# Designing a nanobody against an ApeI dehydratase-like protein

The target is a bacterial ApeI dehydratase-like domain-containing protein.

Target sequence: MIKHPKLLASEISADKSECILEIYIPKEIIFFLGHFADTPILPGVVQVDWAIYFSEKLMDINKNNIRDIPQVKFTQVIFPDTQLFLSLKRENNKIRFRYFDEINIYSLGIFKI

Starting nanobody, numbered sequentially along the chain: QVQLQESGGGLVQAGGSLRLSCAASGRNPLLKAVGWFRQAPGKEREFVAAVELRSGNTYNADSVKGRFTISRDNAKNTVSLQMNSLKPEDTAVYYCAATPVVGTNPLKYLYWGQGTQVTVSS

Structure prediction before any mutation:
């Protein structure tokens, strides 16, 4: 049961305030299996959950301190088998995240910590 | 860990030249390109030029083609922007920035310098 993207590469700053991830989103991921539409897509809420997950795992963020609804803008759909970058940056009491590759900006957002 | 610092800005008369430098410290092997952006008062940050760090391929905005040249000094780990035939409309704060993917969209650039002011008087 696959719930997270495959991590191809990562770079984390020494103070853990900045993180760049290169990820691959396999078609076998559980969020595509329950989606019987003609074109399965990665749900926006999953994109936010993954940004929080990696912030906790890699940047010493306690996800239980996240009390506000994240502010997110979705600009392009993410399909199965996409390889892309996830950027995470701590700015005071916020984490800024961006999903993008050479062609697209897929989504960007902020959550309070 | 990666820090960028611009230098070389200043006041110059129209038709003149300036050379900006961007010094990089720290390492991030996922960063593949360095670019220059500029922002005039009341305007959005706009792409000026970029260079791919490995290939040396360069890219210029149409507004500066033929006048600005971006280059990389491998020995000094710096990226430079030679600006010739300057016009008053080139007046802006110039920023260098680094990215894992080259492009004109500032949202793909992850590390930014603090900026250097370029002022072109008529």
């Amino acid at each position: 049961m696959i719930k997270h993207p495959k991590l191809l590469a990562s770079e984390i700053s020494a103070d853990k305030s900045e993180c760049i991830l290169e990820i691959y989103i396999p078609k076998e991921i559980i969020f595509f299996l329950g989606h019987f539409a003609d074109t399965p897509i990665l749900p926006g809420v999953v994109q936010v959950d993954w940004a929080i997950y990696f912030s906790e795992k890699l940047m010493d963020i306690n996800k239980n301190n996240i009390r506000d609804i994240p502010q997110v803008k979705f600009t392009q759909v993410i399909f199965p088998d996409t390889q892309l970058f996830l950027s995470l940056k701590r700015e005071n009491n916020k984490i800024r995240f961006r999903y993008f590759d050479e062609i697209n900006i897929y989504s960007l957002g902020i959550f309070k910590i | 860990q990666v820090q960028l610092q611009e230098s070389g800005g200043g006041l110059v008369q129209a038709g003149g030249s300036l050379r900006l430098s961007c010094a990089a410290s720290g390492r991030n092997p996922l960063l593949k390109a360095v670019g220059w952006f500029r922002q005039a008062p009341g305007k959005e940050r706009e792409f000026v030029a970029a260079v791919e760090l490995r290939s040396g391929n360069t890219y210029n905005a149409d507004s500066v083609k033929g006048r600005f040249t971006i280059s990389r000094d491998n020995a000094k780990n710096t990226v430079s922007l030679q600006m010739n035939s300057l016009k008053p409309e080139d007046t802006a704060v110039y920023y260098c920035a680094a990215t894992p993917v080259v492009g004109t969209n500032p949202l793909k650039y992850l590390y930014w310098g603090q900026g250097t002011q370029v002022t072109v008087s008529s």

All structures here are computed, and every verdict on binding is a prediction drawn from them, not a measurement.

## Mutant 1

How does Pro100→Ser + Leu107→Val + Tyr111→Gln affect recognition of the target? In the starting design, our first baseline, these CDR3 residues all touch the target: Pro100 rests on its Phe85 and Phe100, Leu107 meets Ile105 and makes a backbone hydrogen bond to Arg98, and Tyr111 lies against Ile20 and hydrogen-bonds to Glu18.

Prediction: Recognition suffers badly.

No reliable pose emerges. Shrinking these side chains probably removes too much nonpolar surface, though we cannot single out one mutation.

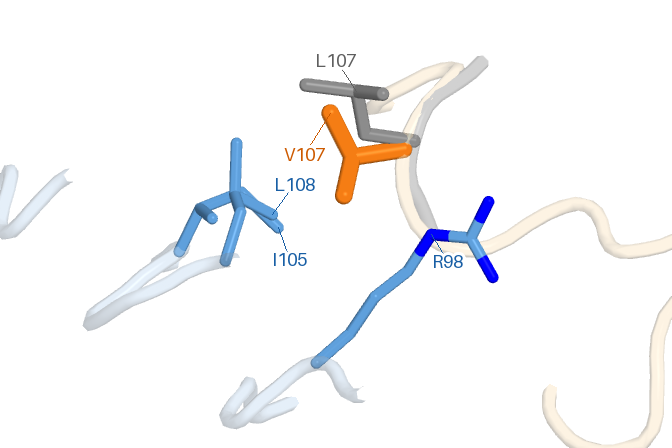
Leu107→Val beside target Arg98, Ile105 and Leu108, with the old side chain gray, the new one orange and target residues blue. Throughout, dashed lines are the polar contacts of just the one model drawn; the text goes by what most predictions agree on, which may be fewer bonds.

## Mutant 2

Is binding preserved, improved or reduced by Pro29→Leu + Leu30→Gly + Leu110→Ile? In CDR1, Pro29 touches target Glu11, and Leu30 covers Ser10, Glu11 and Ile20. In CDR3, Leu110 sits on target Ile20, Ser87 and Phe100.

Prediction: Reduced.

Gly30 has no lasting contact, and Leu29 takes over its patch, also reaching target Ala9. Ile110 misses Ser87, while the binder's Tyr111 lets go of Glu18 and Ile20. The neighbouring leucine apparently cannot make up for these losses.

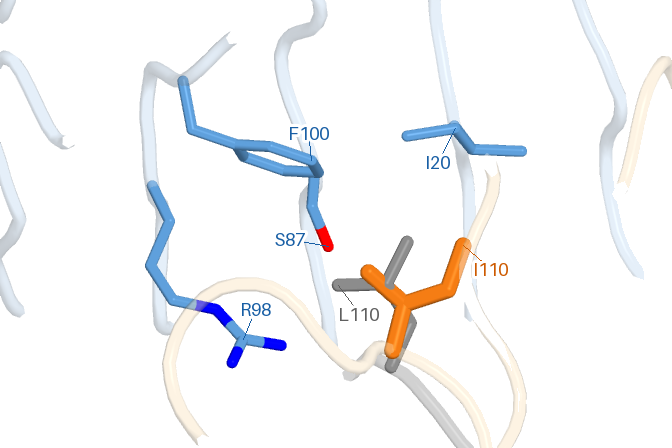
Leu110→Ile with target Ile20, Ser87, Arg98 and Phe100.

## Mutant 3

Suppose we introduce Pro29→Met + Leu107→Tyr + Tyr109→Asp: what happens to binding? Pro29 touches target Glu11 and Leu107 touches Ile105, while the backbones of Leu107 and Tyr109 hydrogen-bond to target Arg98.

Prediction: Binding decreases sharply.

The complex cannot be modelled with confidence. Backbone bonds need no particular side chain, but these replacements may distort the loop that presents them.

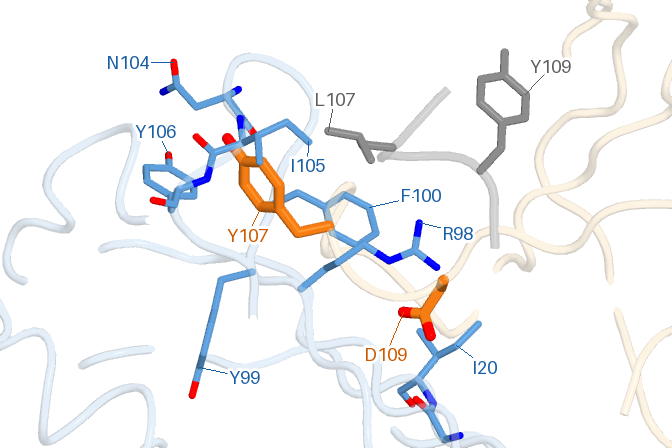
Leu107→Tyr and Tyr109→Asp, overlaid on the baseline's pose near target Arg98, Phe100 and Ile105.

## Mutant 4

What is the binding consequence of Leu30→Val + Leu31→Pro + Tyr111→Ala? Leu30 covers target Ser10, Glu11 and Ile20, its CDR1 neighbour Leu31 only grazes Ile20, and Tyr111 engages Glu18 and Ile20.

Prediction: Greatly reduced binding.

The nanobody finds no convincing position. Each mutation trims a side chain near target Ile20, so together they may leave that hydrophobic residue poorly covered.

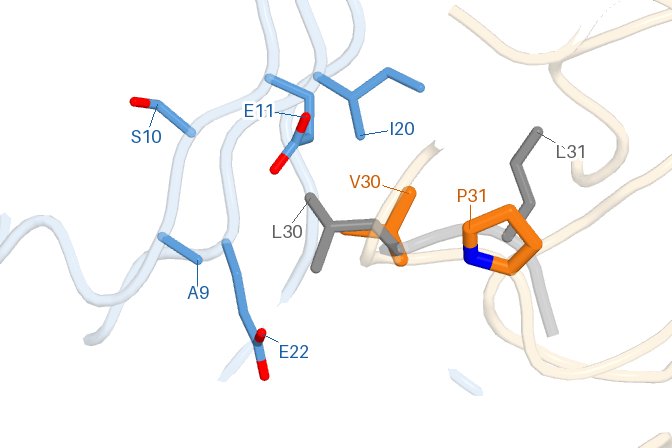
Leu30→Val and Leu31→Pro near target Ser10, Glu11 and Ile20.

## Mutant 5

Is Val34→Thr + Arg54→Lys + Thr104→Ser a favourable change? These residues lie in CDR1, CDR2 and CDR3 respectively, and none keeps up a contact with the target.

Prediction: Yes, favourable.

This mutant becomes the baseline. The new residues also stay off the target, but the binder's Leu31 now settles on target Ile20. A small adjustment of the loops is plausible, though the contacts do not reveal which mutation helps.

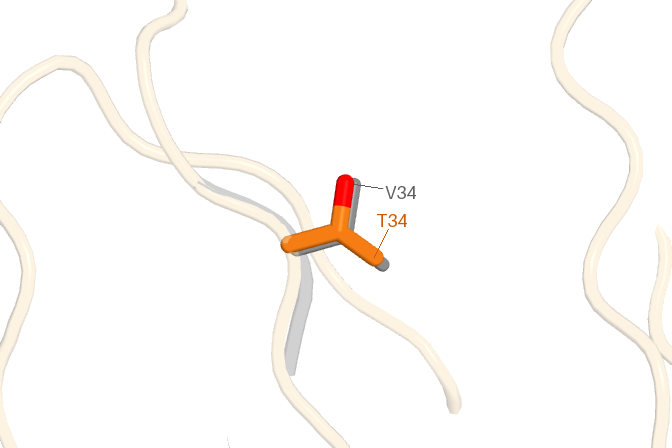
Val34→Thr, with no target residue near enough to draw.

## Mutant 6

What does Leu30→Ile + Leu110→Ile do to recognition? In the baseline, Leu30 covers target Ala9, Ser10, Glu11 and Ile20, and Leu110 sits on Ile20, Ser87 and Phe100.

Prediction: Recognition looks essentially the same.

Ile30 keeps Ala9 and Ile20 but trades Ser10 and Glu11 for Leu21, Glu22 and Phe85, and Ile110 loses Ser87. The binder's Pro100 gains target Ile20, while Pro29 leaves Glu11, Leu31 leaves Ile20 and Tyr109 loses its bond to Arg98. Gains and losses seem to cancel, perhaps because isoleucine retains leucine's size and greasiness. We keep the baseline.

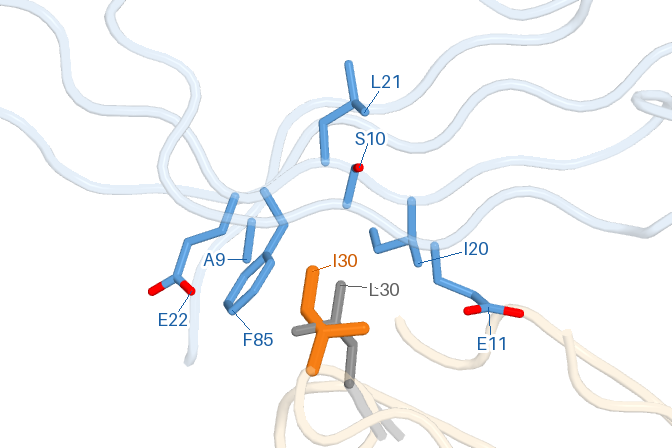
Leu30→Ile among target Ala9, Ile20, Leu21, Glu22 and Phe85.

## Mutant 7

Does Leu107→Lys preserve, improve or reduce binding? The leucine's side chain lies against target Ile105, and its backbone bonds to Arg98.

Prediction: It reduces binding greatly.

Lys107 retains both interactions and also touches target Leu108, but it brings a positive charge close to target Lys73. Repulsion, along with the loss of a fully nonpolar side chain, is the likely cost. The binder's Leu31 also slips off Ile20. Notice that an extra contact need not mean a better design.

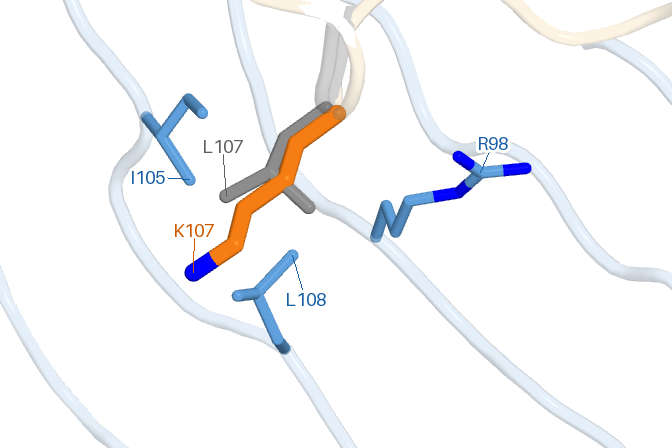
Leu107→Lys with target Arg98, Ile105 and Leu108.

## Mutant 8

If we make Leu30→Tyr + Leu107→His + Tyr109→Phe, what happens to binding? Leu30 spans target Ala9 to Glu11 and Ile20, Leu107 meets Ile105, and both Leu107 and Tyr109 hold Arg98 through their backbones.

Prediction: Binding decreases steeply.

No dependable pose is found. Rigid rings may fit poorly where the leucines sat, and the milder change at 109 cannot be judged separately.

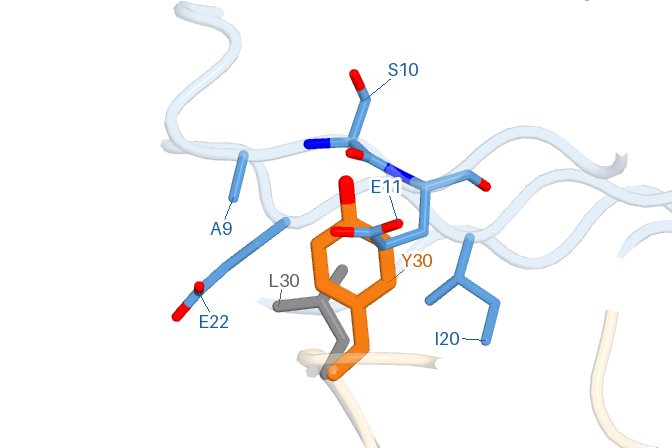
Leu30→Tyr, overlaid on the baseline's pose near target Ala9, Ser10, Glu11 and Ile20.

## Mutant 9

How would you sum up the effect of Leu110→Tyr on binding? This leucine nestles among target Ile20, Ser87 and Phe100.

Prediction: Much weaker binding.

This mutation alone leaves the model without a credible complex. Since isoleucine was tolerated here in mutant 6, the site probably suits a compact aliphatic group and lacks room for a hydroxyl-bearing ring.

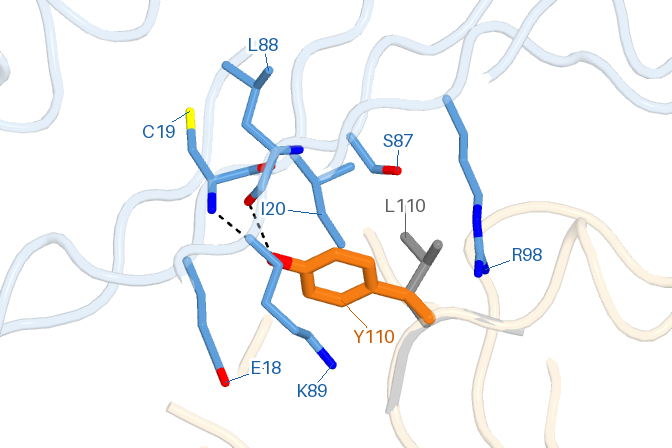
Leu110→Tyr near target Glu18, Ile20, Ser87 and Arg98.

## Mutant 10

Would Leu31→His + Leu107→Ser + Tyr109→Leu favour binding? Leu31 rests on target Ile20 and Leu107 on Ile105, with the backbones at 107 and 109 bonded to Arg98.

Prediction: No, it is strongly unfavourable.

The binding geometry becomes uncertain. Polar groups replace leucines that faced target isoleucines, which plausibly weakens hydrophobic packing, although the change at 109 may contribute.

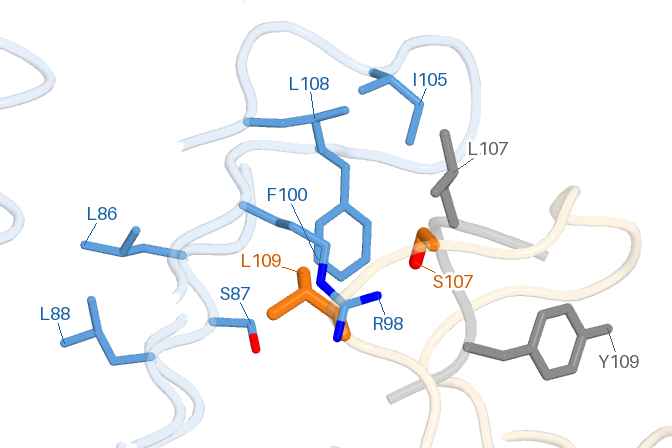
Tyr109→Leu and Leu107→Ser, overlaid on the baseline's pose near target Arg98, Phe100 and Ile105.

## Mutant 11

How well is the target recognised after Leu30→Phe + Tyr109→Arg + Tyr111→Phe? Leu30 covers target Ala9 to Glu11 and Ile20, Tyr109's backbone bonds to Arg98, and Tyr111 leans on Glu18 and hydrogen-bonds to it.

Prediction: Recognition suffers severely.

With no trustworthy pose, we can only infer causes. Phe30 may be too bulky, Arg109 could be repelled by target Arg98, and Phe111 has no hydroxyl to offer Glu18.

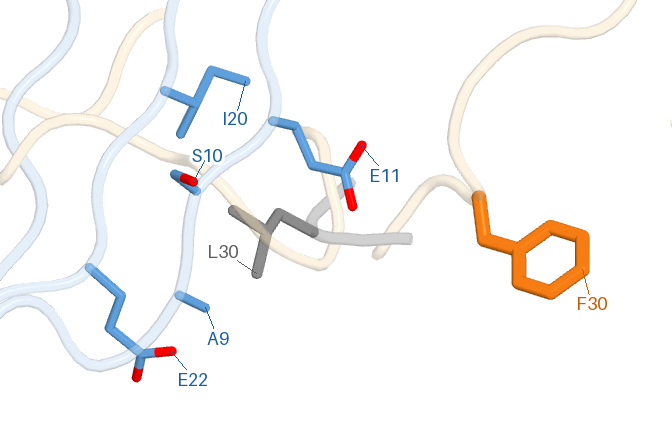
Leu30→Phe, overlaid on the baseline's pose near target Ala9, Ser10, Glu11 and Ile20.

## Mutant 12

Following Leu30→Thr + Leu110→Pro, is binding preserved, improved or reduced? Both leucines touch target Ile20, with Leu30 extending to Ala9, Ser10 and Glu11, and Leu110 to Ser87 and Phe100.

Prediction: Reduced, by a wide margin.

The model cannot place the nanobody reliably. Both replacements offer less hydrophobic surface, and proline may also bend CDR3 beside the stretch that bonds to target Arg98.

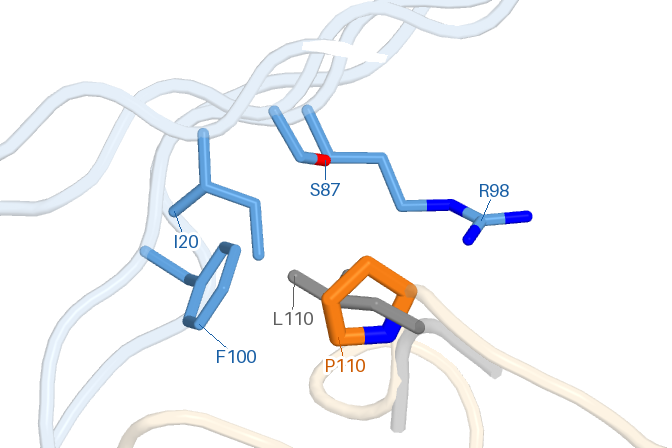
Leu110→Pro with target Ile20, Ser87, Arg98 and Phe100.

## Mutant 13

Say we introduce Glu52→Ser + Gly103→Ser: what becomes of binding? Neither Glu52 in CDR2 nor Gly103 in CDR3 has a persistent partner on the target.

Prediction: Binding increases.

We carry both mutations into the baseline. Neither serine engages the target, so contacts do not explain the gain. Removing a charge or restraining a flexible glycine might help the loops hold their shape.

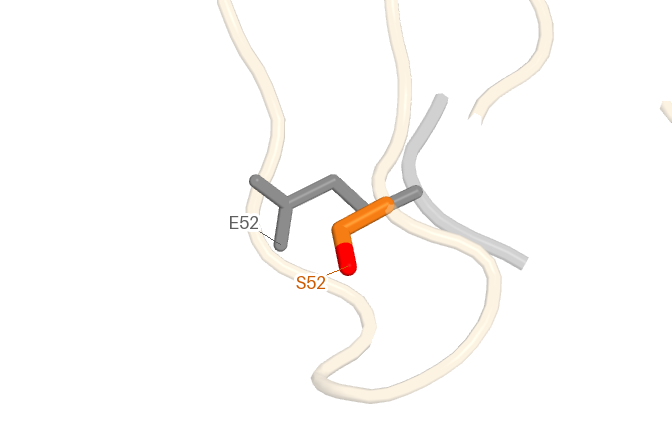
Glu52→Ser, with no target residue close enough to show.

## Mutant 14

What follows for binding from Leu31→Tyr + Val101→Asp? Leu31 touches target Ile20. The binder's Val101, in CDR3, lies against target Phe85, Phe100, Asp101 and Glu102.

Prediction: Sharply reduced binding.

No well-defined complex results. An aspartate here would face aromatic rings and acidic side chains, a likely mismatch, though the larger Tyr31 may share responsibility.

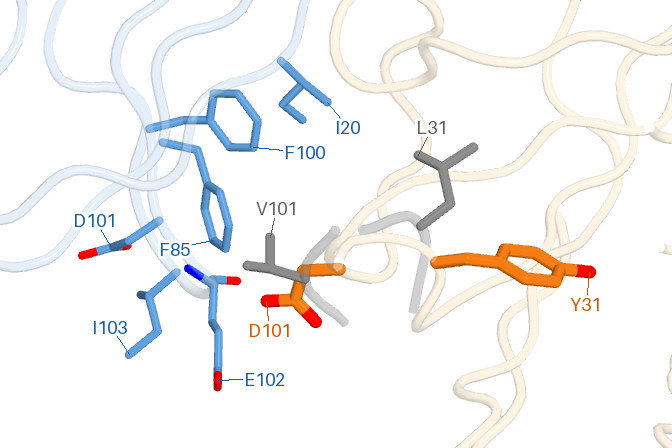
Val101→Asp and Leu31→Tyr near target Ile20, Phe85, Phe100, Asp101 and Glu102.

## Mutant 15

Could Leu30→Pro + Tyr111→Asn be a favourable change? Leu30 lies across target Ala9 to Glu11 and Ile20, while Tyr111 presses on Glu18 and hydrogen-bonds to it.

Prediction: No, it is highly unfavourable.

The pose is left unresolved. Proline may reshape CDR1 while covering less of the target, and asparagine can hydrogen-bond but lacks tyrosine's reach and packing surface.

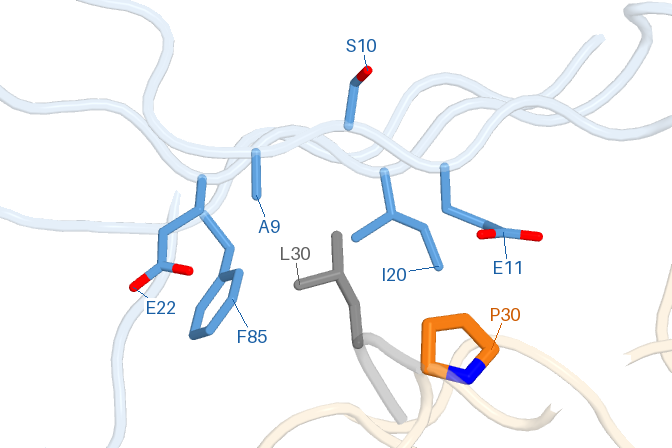
Leu30→Pro near target Ala9, Ser10, Glu11 and Ile20.

## Mutant 16

What effect does Ala33→Leu have on recognition? This small CDR1 residue makes no sustained contact with the target.

Prediction: Recognition improves.

Leu33 joins the baseline. It stays clear of the target too, yet the binder's Gln1 gains target Ser13, Val102 gains Glu102 and Tyr111 regains Ile20, while Leu31 releases Ile20. The larger side chain may fill space within the nanobody and reposition its loops.

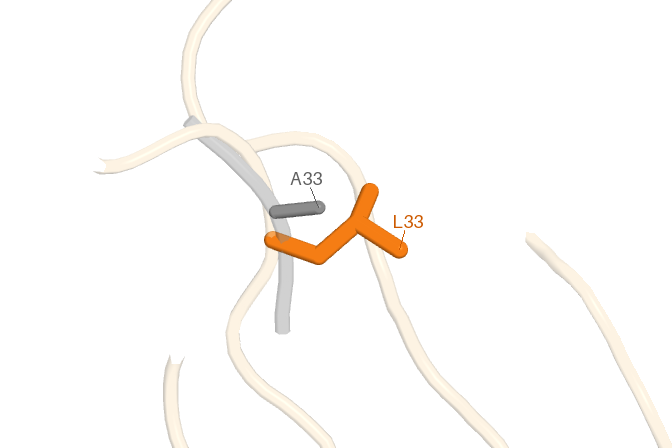
Ala33→Leu, with no target residue within drawing range.

## Mutant 17

With Leu30→Phe + Tyr109→Asp, is binding preserved, improved or reduced? Leu30 now touches target Ala9, Glu11 and Ile20, and Tyr109 still makes its backbone bond to Arg98.

Prediction: Heavily reduced.

No secure pose appears. Both replacements occurred in earlier mutants that fared poorly, but neither is tested alone. The ring may crowd the patch at 30, or losing Tyr109 may unsettle CDR3.

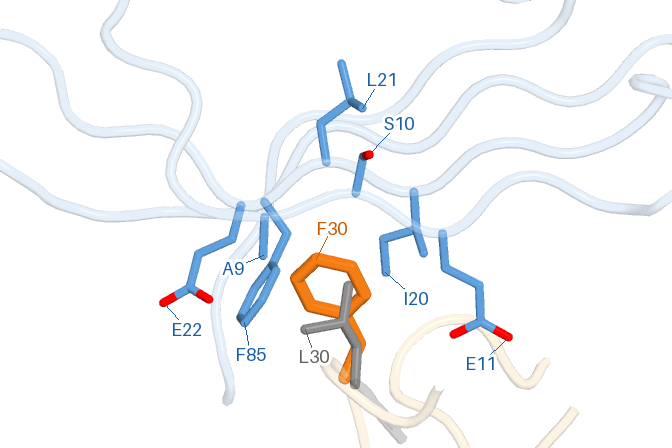
Leu30→Phe near target Ala9, Glu11, Ile20 and Phe85.

## Mutant 18

What happens to binding if we introduce Leu107→Gln? The leucine rests on target Ile105 and bonds to Arg98 through its backbone.

Prediction: Binding decreases.

Gln107 keeps both interactions, so the contacts alone do not explain the decline. A polar amide is probably a poorer partner for isoleucine. The penalty is smaller than with lysine, consistent with positive charge adding a separate cost. The baseline stands.

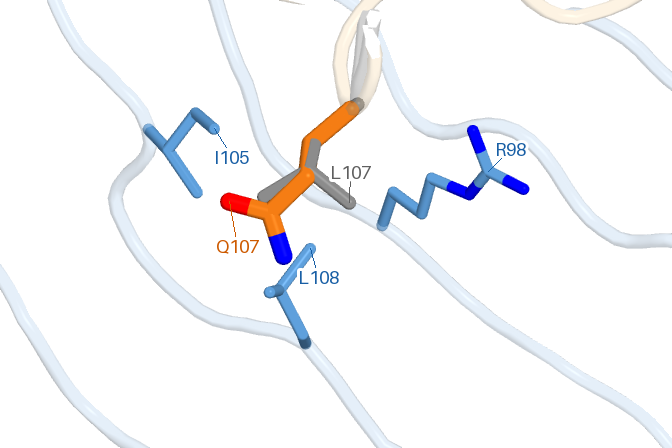
Leu107→Gln with target Arg98, Ile105 and Leu108.

## What this target wants

The best design is mutant 16, which carries Ala33→Leu + Val34→Thr + Glu52→Ser + Arg54→Lys + Gly103→Ser + Thr104→Ser. It has a confidently modelled interface and is predicted to bind far better than the starting nanobody.

Final sequence: QVQLQESGGGLVQAGGSLRLSCAASGRNPLLKLTGWFRQAPGKEREFVAAVSLKSGNTYNADSVKGRFTISRDNAKNTVSLQMNSLKPEDTAVYYCAATPVVSSNPLKYLYWGQGTQVTVSS

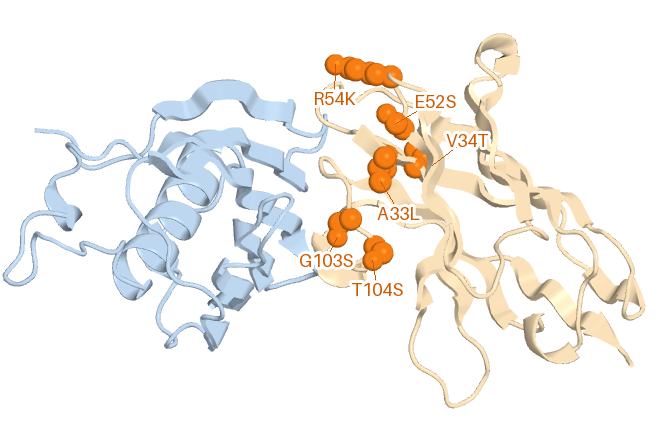
The final complex, with the target pale blue, the binder pale orange and the side chains that differ from the start as orange spheres.

The predictions favour a largely hydrophobic grip on the target's strands. The binder's Leu30, Leu110 and Tyr111 gather around target Ile20, while Pro100 and Val101 cover target Phe85 and Phe100. Positions 30 and 110 appear to want medium-sized aliphatic side chains: leucine, or isoleucine as tolerated in combination. Tyrosine looks worth keeping at 111, although its bond to Glu18 is absent from the final model.

Along the rest of CDR3, the models favour leucine at 107 against target Ile105, and a loop shape that lets the backbones at 107 and 109 bond to Arg98. The binder's Lys108 rests on target Phe100 and Ile105 and hydrogen-bonds to the backbone of Asp101 and Glu102, though no mutant tests it.

The clearest things to avoid are lysine or glutamine at 107 and tyrosine at 110. Rings or small residues at 30, aspartate at 101 and replacements of Tyr109 are also suspect, but only from combined mutations. Every predicted gain comes from loop positions that do not themselves hold the target, so the predictions favour keeping the contact residues and adjusting those around them.